Side-chain changes in a minibinder designed against a RelE/ParE family toxin

The target is a type II toxin-antitoxin system RelE/ParE family toxin from Chitinophagaceae.

Target sequence: MPKYFITKKAVEDLTAIWEYTFETWSERQADKYYAMLAATFEQILEHPEMGKKYPEVDAGLMGLRVGKHIVFYRMMPANDIEVIRILHQSMDLKSRMEE

Starting binder sequence: SLSGEVKAKFDGKDGYVQIQVEVRSEEEAKKLEDEAIELAREELKKNGVEDVELLSKEFKRLNPYLFEYSFVFRDKKTGERYEAEVVLLRRRKQ

In silico complex, binder last:
């Protein structure tokens, strides 16, 4: 069965997104936004080609817009998915991807 | 007990392993320390680090959906240290 793996940096991104949304909006909005991100990981597993290619950032990198963020991922052997980063759409993607 | 599929990634160059499991609640995550230690030991063993001692352990709640055990192990043969992170992911609040 295909599965997703969330990298250390993506875990940090998820942590920060919930906290920012909680502080800026509300706990209810933070929970709702997080649920939307989590559902997107499952959607990517089911349809990994649905994302946009980002070869200018890194070879093989895919991205899917969700809310104000882009979920960056790679397709792995056995149809697994590696979630690489979850970055705000306004960020300098190449600079942030290389951290 | 851990009921979901375990996912792991080993980086022998940096002495690091990450393991992911699903949990149903923060309470479940907090009860799983011994299981998390064993998962980390097993992953190290699979990757040739067969005899380790646990040097430190820490649990953190990163947000309401993400919890993390951080372990430092020492390879008894080489003295090299390995950091293991067991990330516990909760799909929904309960």
């Amino acid at each position: 069965m295909p599965k997703y793996f969330i990298t250390k940096k993506a875990v940090e991104d998820l942590t920060a997104i919930w906290e920012y949304t909680f502080e800026t909006w509300s706990e209810r909005q933070a929970d709702k936004y997080y649920a939307m991100l989590a559902a997107t990981f499952e959607q990517i597993l089911e349809h990994p080609e649905m994302g946009k290619k980002y070869p200018e950032v890194d070879a093989g990198l895919m991205g899917l817009r969700v809310g104000k963020h882009i979920v960056f991922y790679r397709m792995m052997p056995a149809n697994d998915i590696e979630v690489i980063r979850i970055l705000h759409q306004s960020m300098d993607l190449k600079s942030r991807m290389e951290e | 007990s851990l009921s979901g599929e375990v996912k792991a990634k080993f980086d022998g160059k940096d002495g690091y392993v990450q393991i992911q499991v699903e949990v149903r609640s923060e309470e479940e995550a907090k009860k799983l320390e011994d299981e998390a230690i064993e998962l980390a030991r097993e992953e190290l063993k699979k990757n040739g680090v067969e005899d380790v001692e646990l040097l430190s352990k820490e649990f953190k709640r990163l947000n309401p959906y993400l919890f993390e055990y951080s372990f430092v192990f020492r390879d008894k043969k080489t003295g090299e240290r390995y950091e293991a992170e067991v990330v516990l992911l909760r799909r929904r609040k309960q």

Nothing here is measured experimentally: all structures and effects on binding are computational predictions.

The first step, K9Q + L89V + R91S, counts as a loss for predicted binding, and the starting binder remains the working design. The binder's loop residue Arg91 forms a salt bridge with the target's Glu42, which a short, neutral serine cannot replace. On the binder's strands, Lys9 and Leu89 only graze the target's Glu82 and Ile6, and their replacements make no lasting contact. The lost bridge is a plausible cause, though the changes are not separated.

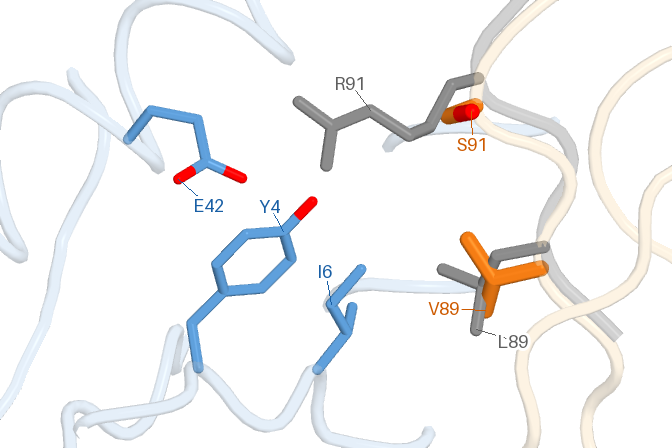
R91S and L89V near target Tyr4, Ile6 and Glu42, with old side chains in gray, new ones in orange and target residues in blue. In every panel, a dashed line is a polar contact in that particular model; the text goes by what most predictions agree on, which may be fewer bonds.

Following N63H, the complex shows impaired predicted binding. Asn63, on the binder's third strand, hydrogen-bonds to the backbone of target Leu14 and rests against Trp18. Histidine touches target Thr15, Trp18 and Tyr34 but loses that bond, while binder Leu62, Tyr65 and Leu66 lose contact with Thr15, Trp18 and Leu14, respectively. The larger ring seems to unsettle its neighbors, and Asn63 stays.

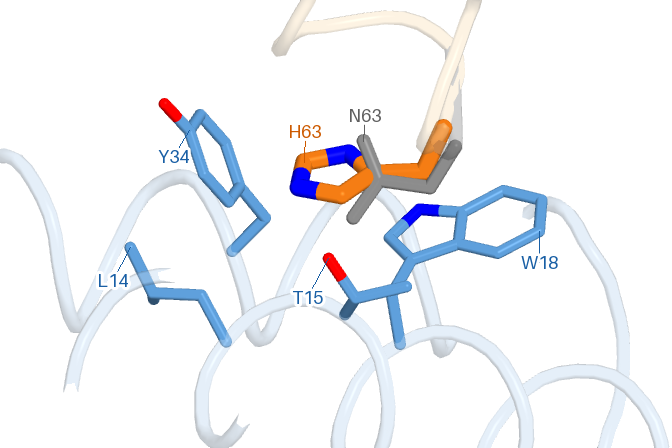
N63H with target Leu14, Thr15, Trp18 and Tyr34.

The binder carrying Q18V underperforms the working design in predicted binding. Gln18, on the second strand, lies against target Phe5 and hydrogen-bonds to the backbone of Ile6. Valine merely brushes Ile6 and Lys8. It is short and has no polar group, which probably explains the loss, and it is not kept.

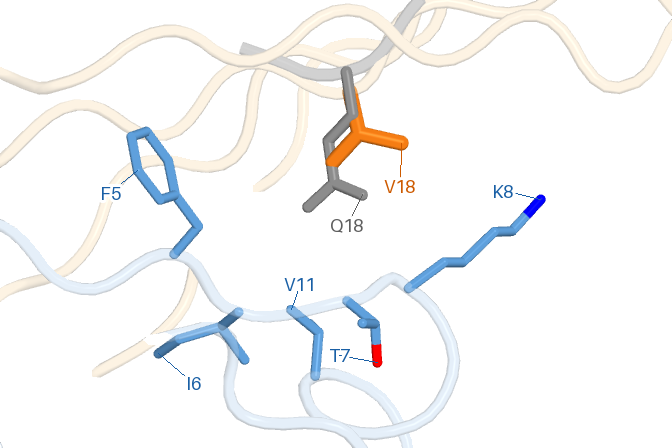
Q18V with target Phe5, Ile6, Thr7, Lys8 and Val11.

N63V makes predicted binding much weaker and is dropped. No reliable arrangement of the complex emerges, so the new contacts are unknown. Valine cannot reproduce the hydrogen bond from binder Asn63 to the target backbone, suggesting that a compact size is not enough at this site.

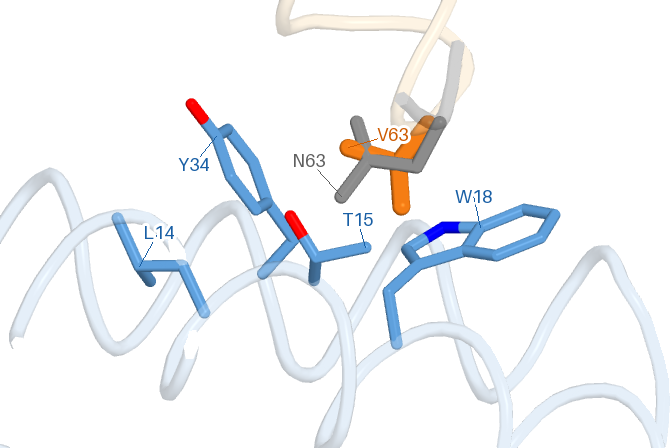
N63V with target Leu14, Thr15, Trp18 and Tyr34.

E5Q + R91Y + K93H yields a binder expected to grip the target less firmly than the working design. Each change removes a charge from a binder loop. Gln5 still touches target Lys3 but lacks the salt bridge of Glu5. Tyr91 gives up the bridge to target Glu42, and His93 those to Glu27 and Asp31, with no persistent contact in return. Charge pairing appears to matter collectively, and the original residues remain.

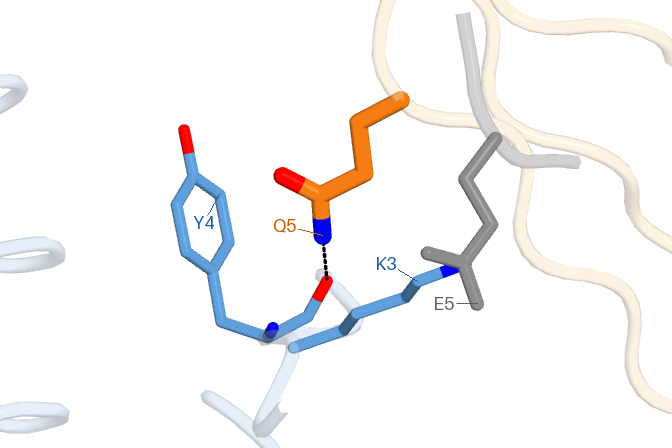
E5Q with target Lys3 and Tyr4.

With K9V + Q20V + K93H swapped in, the binder is predicted to be far weaker and cannot be placed dependably on the target. Gln20, on the second strand, contacts target Phe5 and Ile6 and hydrogen-bonds to the Ile6 backbone, which a valine side chain cannot do. The charges of binder Lys9 and Lys93 go at the same time, so no single change can be blamed. None is retained.

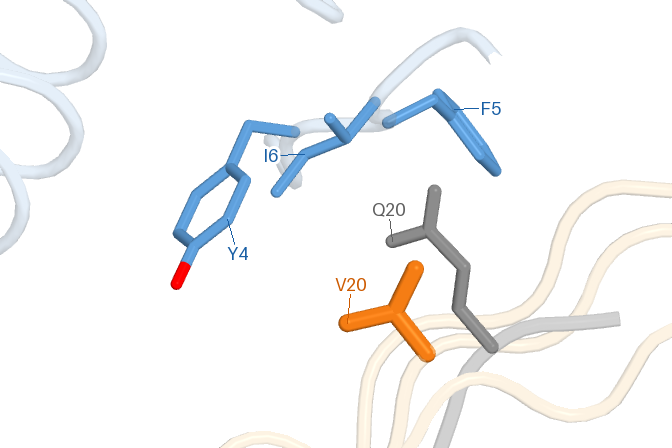
Q20V with target Tyr4, Phe5 and Ile6.

A8L rates as a setback for predicted binding. Neither alanine nor leucine at this first-strand position stays in touch with the target, so the contacts do not explain the result. The binder keeps Ala8.

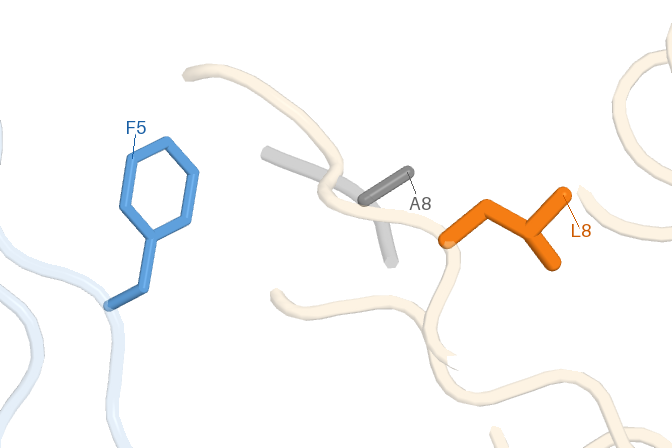
A8L near target Phe5.

After Y65N, the modelled complex binds less well, and the change is discarded. The binder's loop residue Tyr65 spreads across target Trp18, Asp31 and Tyr34 and hydrogen-bonds to Asp31. Asparagine keeps that bond and the Tyr34 contact but loses Trp18, so the ring may matter more than the bond. Elsewhere, binder Lys93 loses its bridges to Glu27 and Asp31, binder Glu22 comes close to the like-charged target Glu42, and binder Arg90 gains a backbone hydrogen bond with Tyr34.

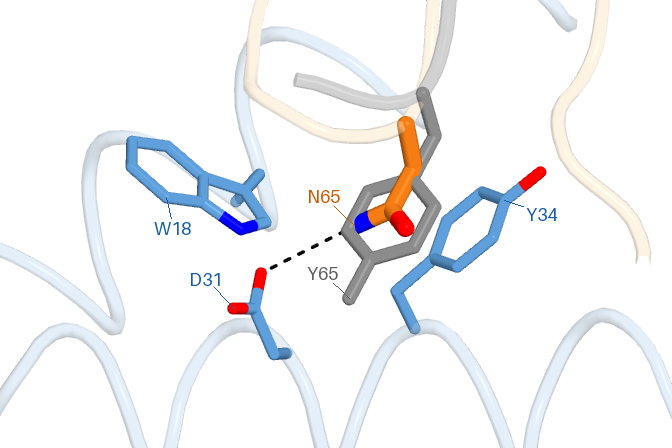
Y65N with target Trp18, Asp31 and Tyr34.

The variant with K9Y + Q20E + L62F falls far behind the working design in predicted binding, with no trustworthy placement on the target. Glutamate lacks the amide hydrogens that binder Gln20 can donate to the target backbone. Aromatic rings also replace Lys9 and the third-strand Leu62, which lies against target Thr15. Any of these could be responsible, and all are set aside.

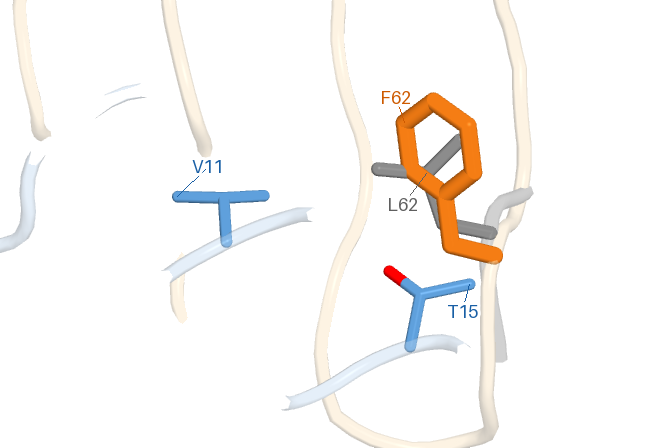
L62F near target Val11 and Thr15, with the variant laid onto the earlier design's pose.

N63K + L66M + E83D weakens predicted binding greatly and leaves the binding mode unresolved. Lysine puts a long, charged chain in place of binder Asn63. Leu66, on the fourth strand, contacts target Leu14, while Glu83, on the fifth, has no regular partner on the target. The earlier results at position 63 make lysine the likeliest cause, but the whole set is dropped.

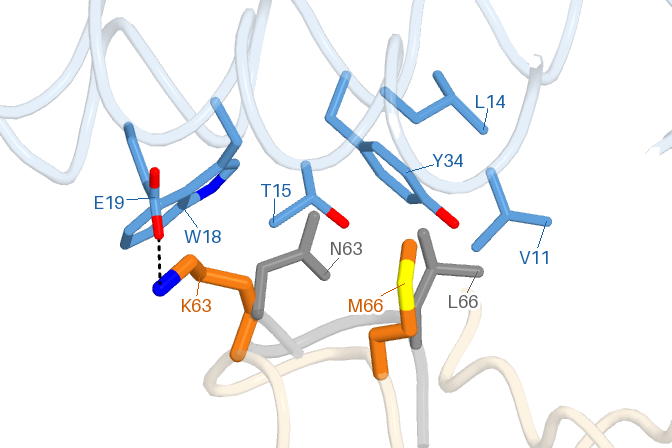
N63K and L66M with target Val11, Leu14, Thr15, Trp18, Glu19 and Tyr34.

K9F gives a binder expected to hold the target far less firmly, again without a credible bound structure. Binder Lys9 makes only a glancing contact with target Glu82, which hardly accounts for so large an effect. Its positive charge may help near that acidic residue, or the site may not tolerate a ring. Lys9 stays, and its replacement may have contributed to the earlier combined losses.

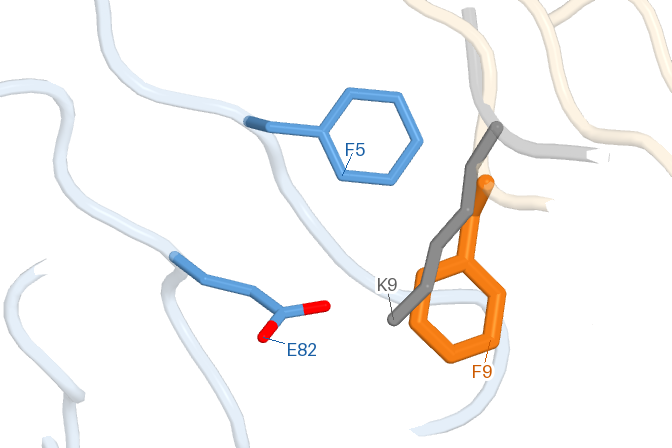
K9F with target Phe5 and Glu82.

Substituting K7N + K9E + Y65W leaves a weaker predicted binder. On the first strand, Asn7 touches target Phe5 as Lys7 does, while Glu9 makes no sustained contact. Trp65 keeps the hydrogen bond to target Asp31 and the contact with Tyr34 but loses Trp18, and binder Lys93 again parts from Glu27 and Asp31. The resemblance to Y65N suggests a poor fit for tryptophan, although the loss of the first-strand lysines may contribute. The working design is unchanged.

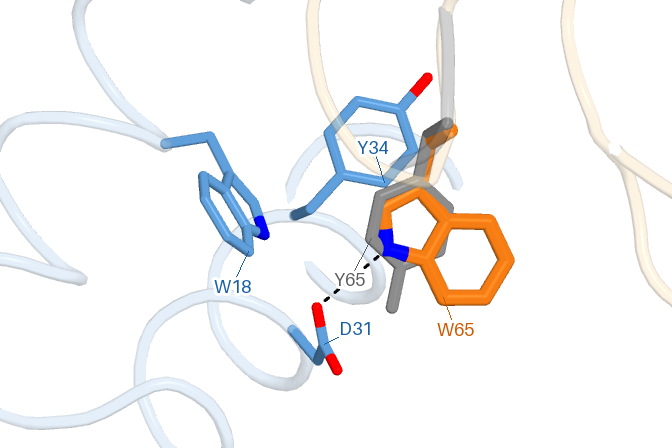
Y65W with target Trp18, Asp31 and Tyr34.

N63L registers as a large loss for predicted binding, and the binder's position becomes uncertain. Leucine is close to asparagine in size and shape but cannot hydrogen-bond through its side chain. Together with the other variants here, this points to a need for a small polar group against the target helix, and Asn63 is retained.

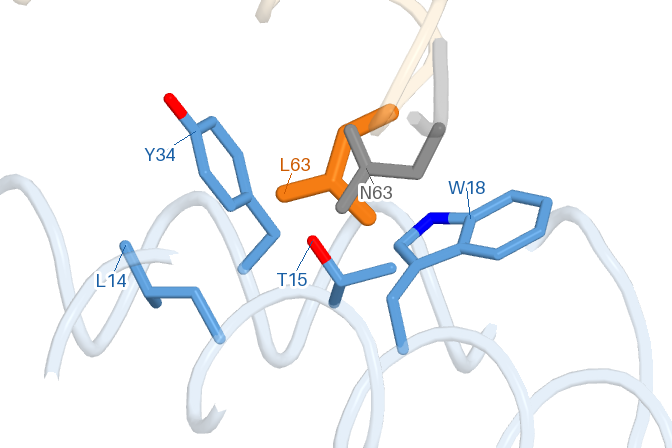
N63L with target Leu14, Thr15, Trp18 and Tyr34.

Following Q18Y, the complex shows essentially unchanged predicted binding. Like glutamine, tyrosine hydrogen-bonds to the backbone of target Ile6, although it leans on Thr7 and Lys8 instead of Phe5. The contrast with valine suggests that this position needs reach and a polar tip. With no clear gain, the binder keeps Gln18.

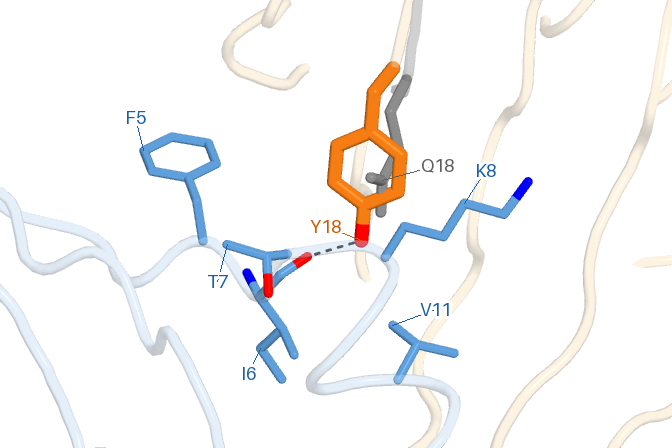
Q18Y with target Phe5, Ile6, Thr7, Lys8 and Val11.

The binder bearing P64H trails the working design badly in predicted binding and finds no well-defined position on the target. Pro64 sits against target Trp18, in the loop between binder Asn63 and Tyr65. Proline offers a nonpolar surface to the indole ring and restricts the backbone, so it may also hold both neighbors in place. It is kept.

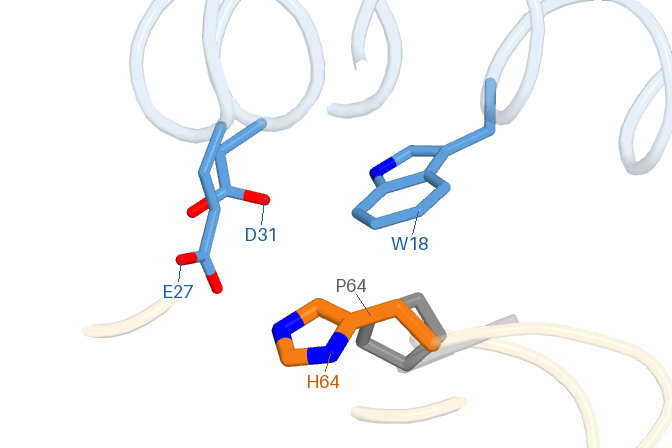
P64H with target Trp18, Glu27 and Asp31.

Y65F + L66M + E85L makes predicted binding stronger, and this variant becomes the working design. Phe65 gives up the hydrogen bond to target Asp31 but still covers Trp18, Asp31 and Tyr34. The flexible Met66 extends beyond target Leu14 to Val11 and Tyr34. On the fifth strand, Leu85 trades the salt bridge of Glu85 with target Lys8 for simple contact. Binder Lys7 also gains a bridge to target Asp80, and Asn63 a hydrogen bond to Thr15. Better nonpolar packing may underlie the gain, but the credit belongs to the combination.

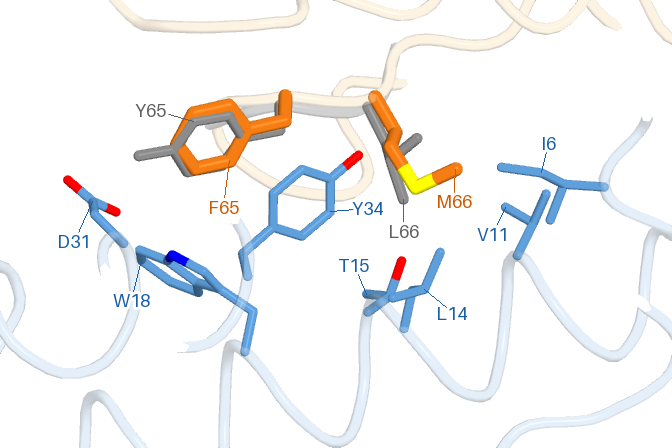
Y65F and L66M with target Ile6, Val11, Leu14, Thr15, Trp18, Asp31 and Tyr34.

L85D produces a binder expected to grip more firmly than the working design, and it is carried forward. Where leucine only rests against target Lys8, aspartate restores a salt bridge. An acid evidently suits this lysine better, implying that the previous step gains despite E85L. Aspartate and the original glutamate are not compared directly.

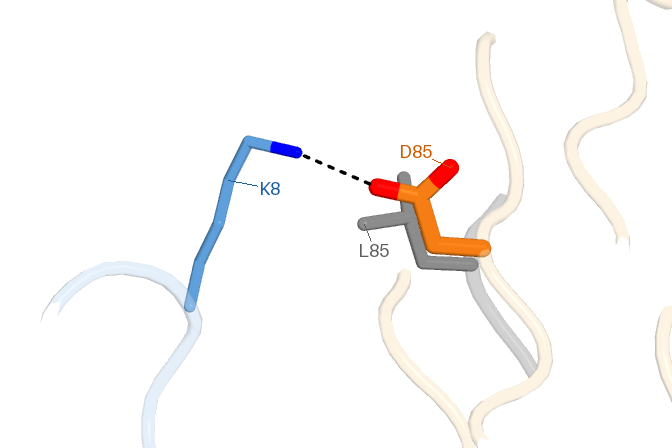
L85D with target Lys8.

With Q20A swapped in, the binder ends up much weaker in prediction, with no convincing bound arrangement. In the working design, Gln20 hydrogen-bonds to the backbone of target Tyr4 and Ile6 and lies against Phe5. Alanine has neither the amide nor the length for this. The single change suggests that Gln20 anchors the binder to the target strand, consistent with the earlier combinations containing valine or glutamate here. Gln20 stays.

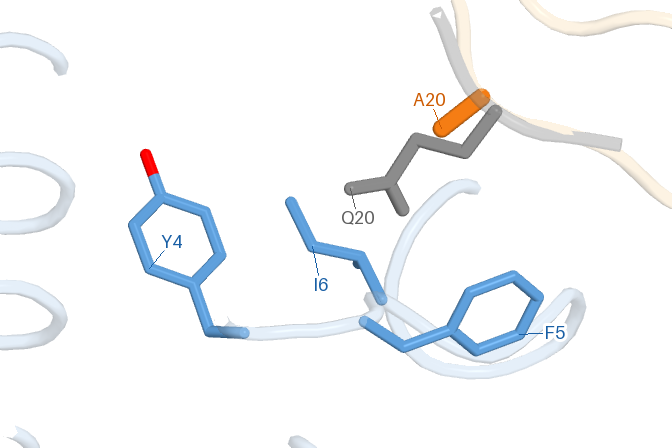
Q20A with target Tyr4, Phe5 and Ile6, with the variant laid onto the earlier design's pose.

The best design overall differs from the start by Y65F + L66M + E85D. Its predicted binding is far better, and its interface is modelled with confidence.

Final binder sequence: SLSGEVKAKFDGKDGYVQIQVEVRSEEEAKKLEDEAIELAREELKKNGVEDVELLSKEFKRLNPFMFEYSFVFRDKKTGERYEADVVLLRRRKQ

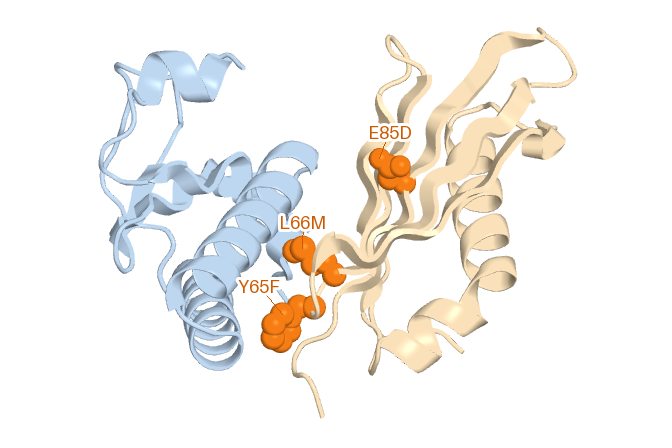
The whole final complex, with the target in pale blue, the binder in pale orange and side chains that differ from the start as orange spheres.

Along the target strand from Tyr4 to Ile6, the predictions favor side chains that can hydrogen-bond to the backbone: glutamine at binder position 20, and glutamine or tyrosine at 18. Against the target helices, they favor the small, polar Asn63 beside Thr15, Pro64 against Trp18, and a six-membered aromatic ring at 65 spanning Trp18, Asp31 and Tyr34. Phe65 does well in combination with Met66, which covers target Val11 and Leu14.

Around these patches, the predictions favor complementary charges. In the final model, binder Asp85 pairs with target Lys8, Lys7 with Asp80, Lys9 with Glu82, Arg91 with Glu42, and Lys93 with Glu27 and Asp31, although only positions 9 and 85 are changed in isolation. They argue against short nonpolar residues at 18 and 20, nonpolar or larger ones at 63, histidine at 64, asparagine at 65, leucine at 8, phenylalanine at 9, and removing the charges that pair with the target.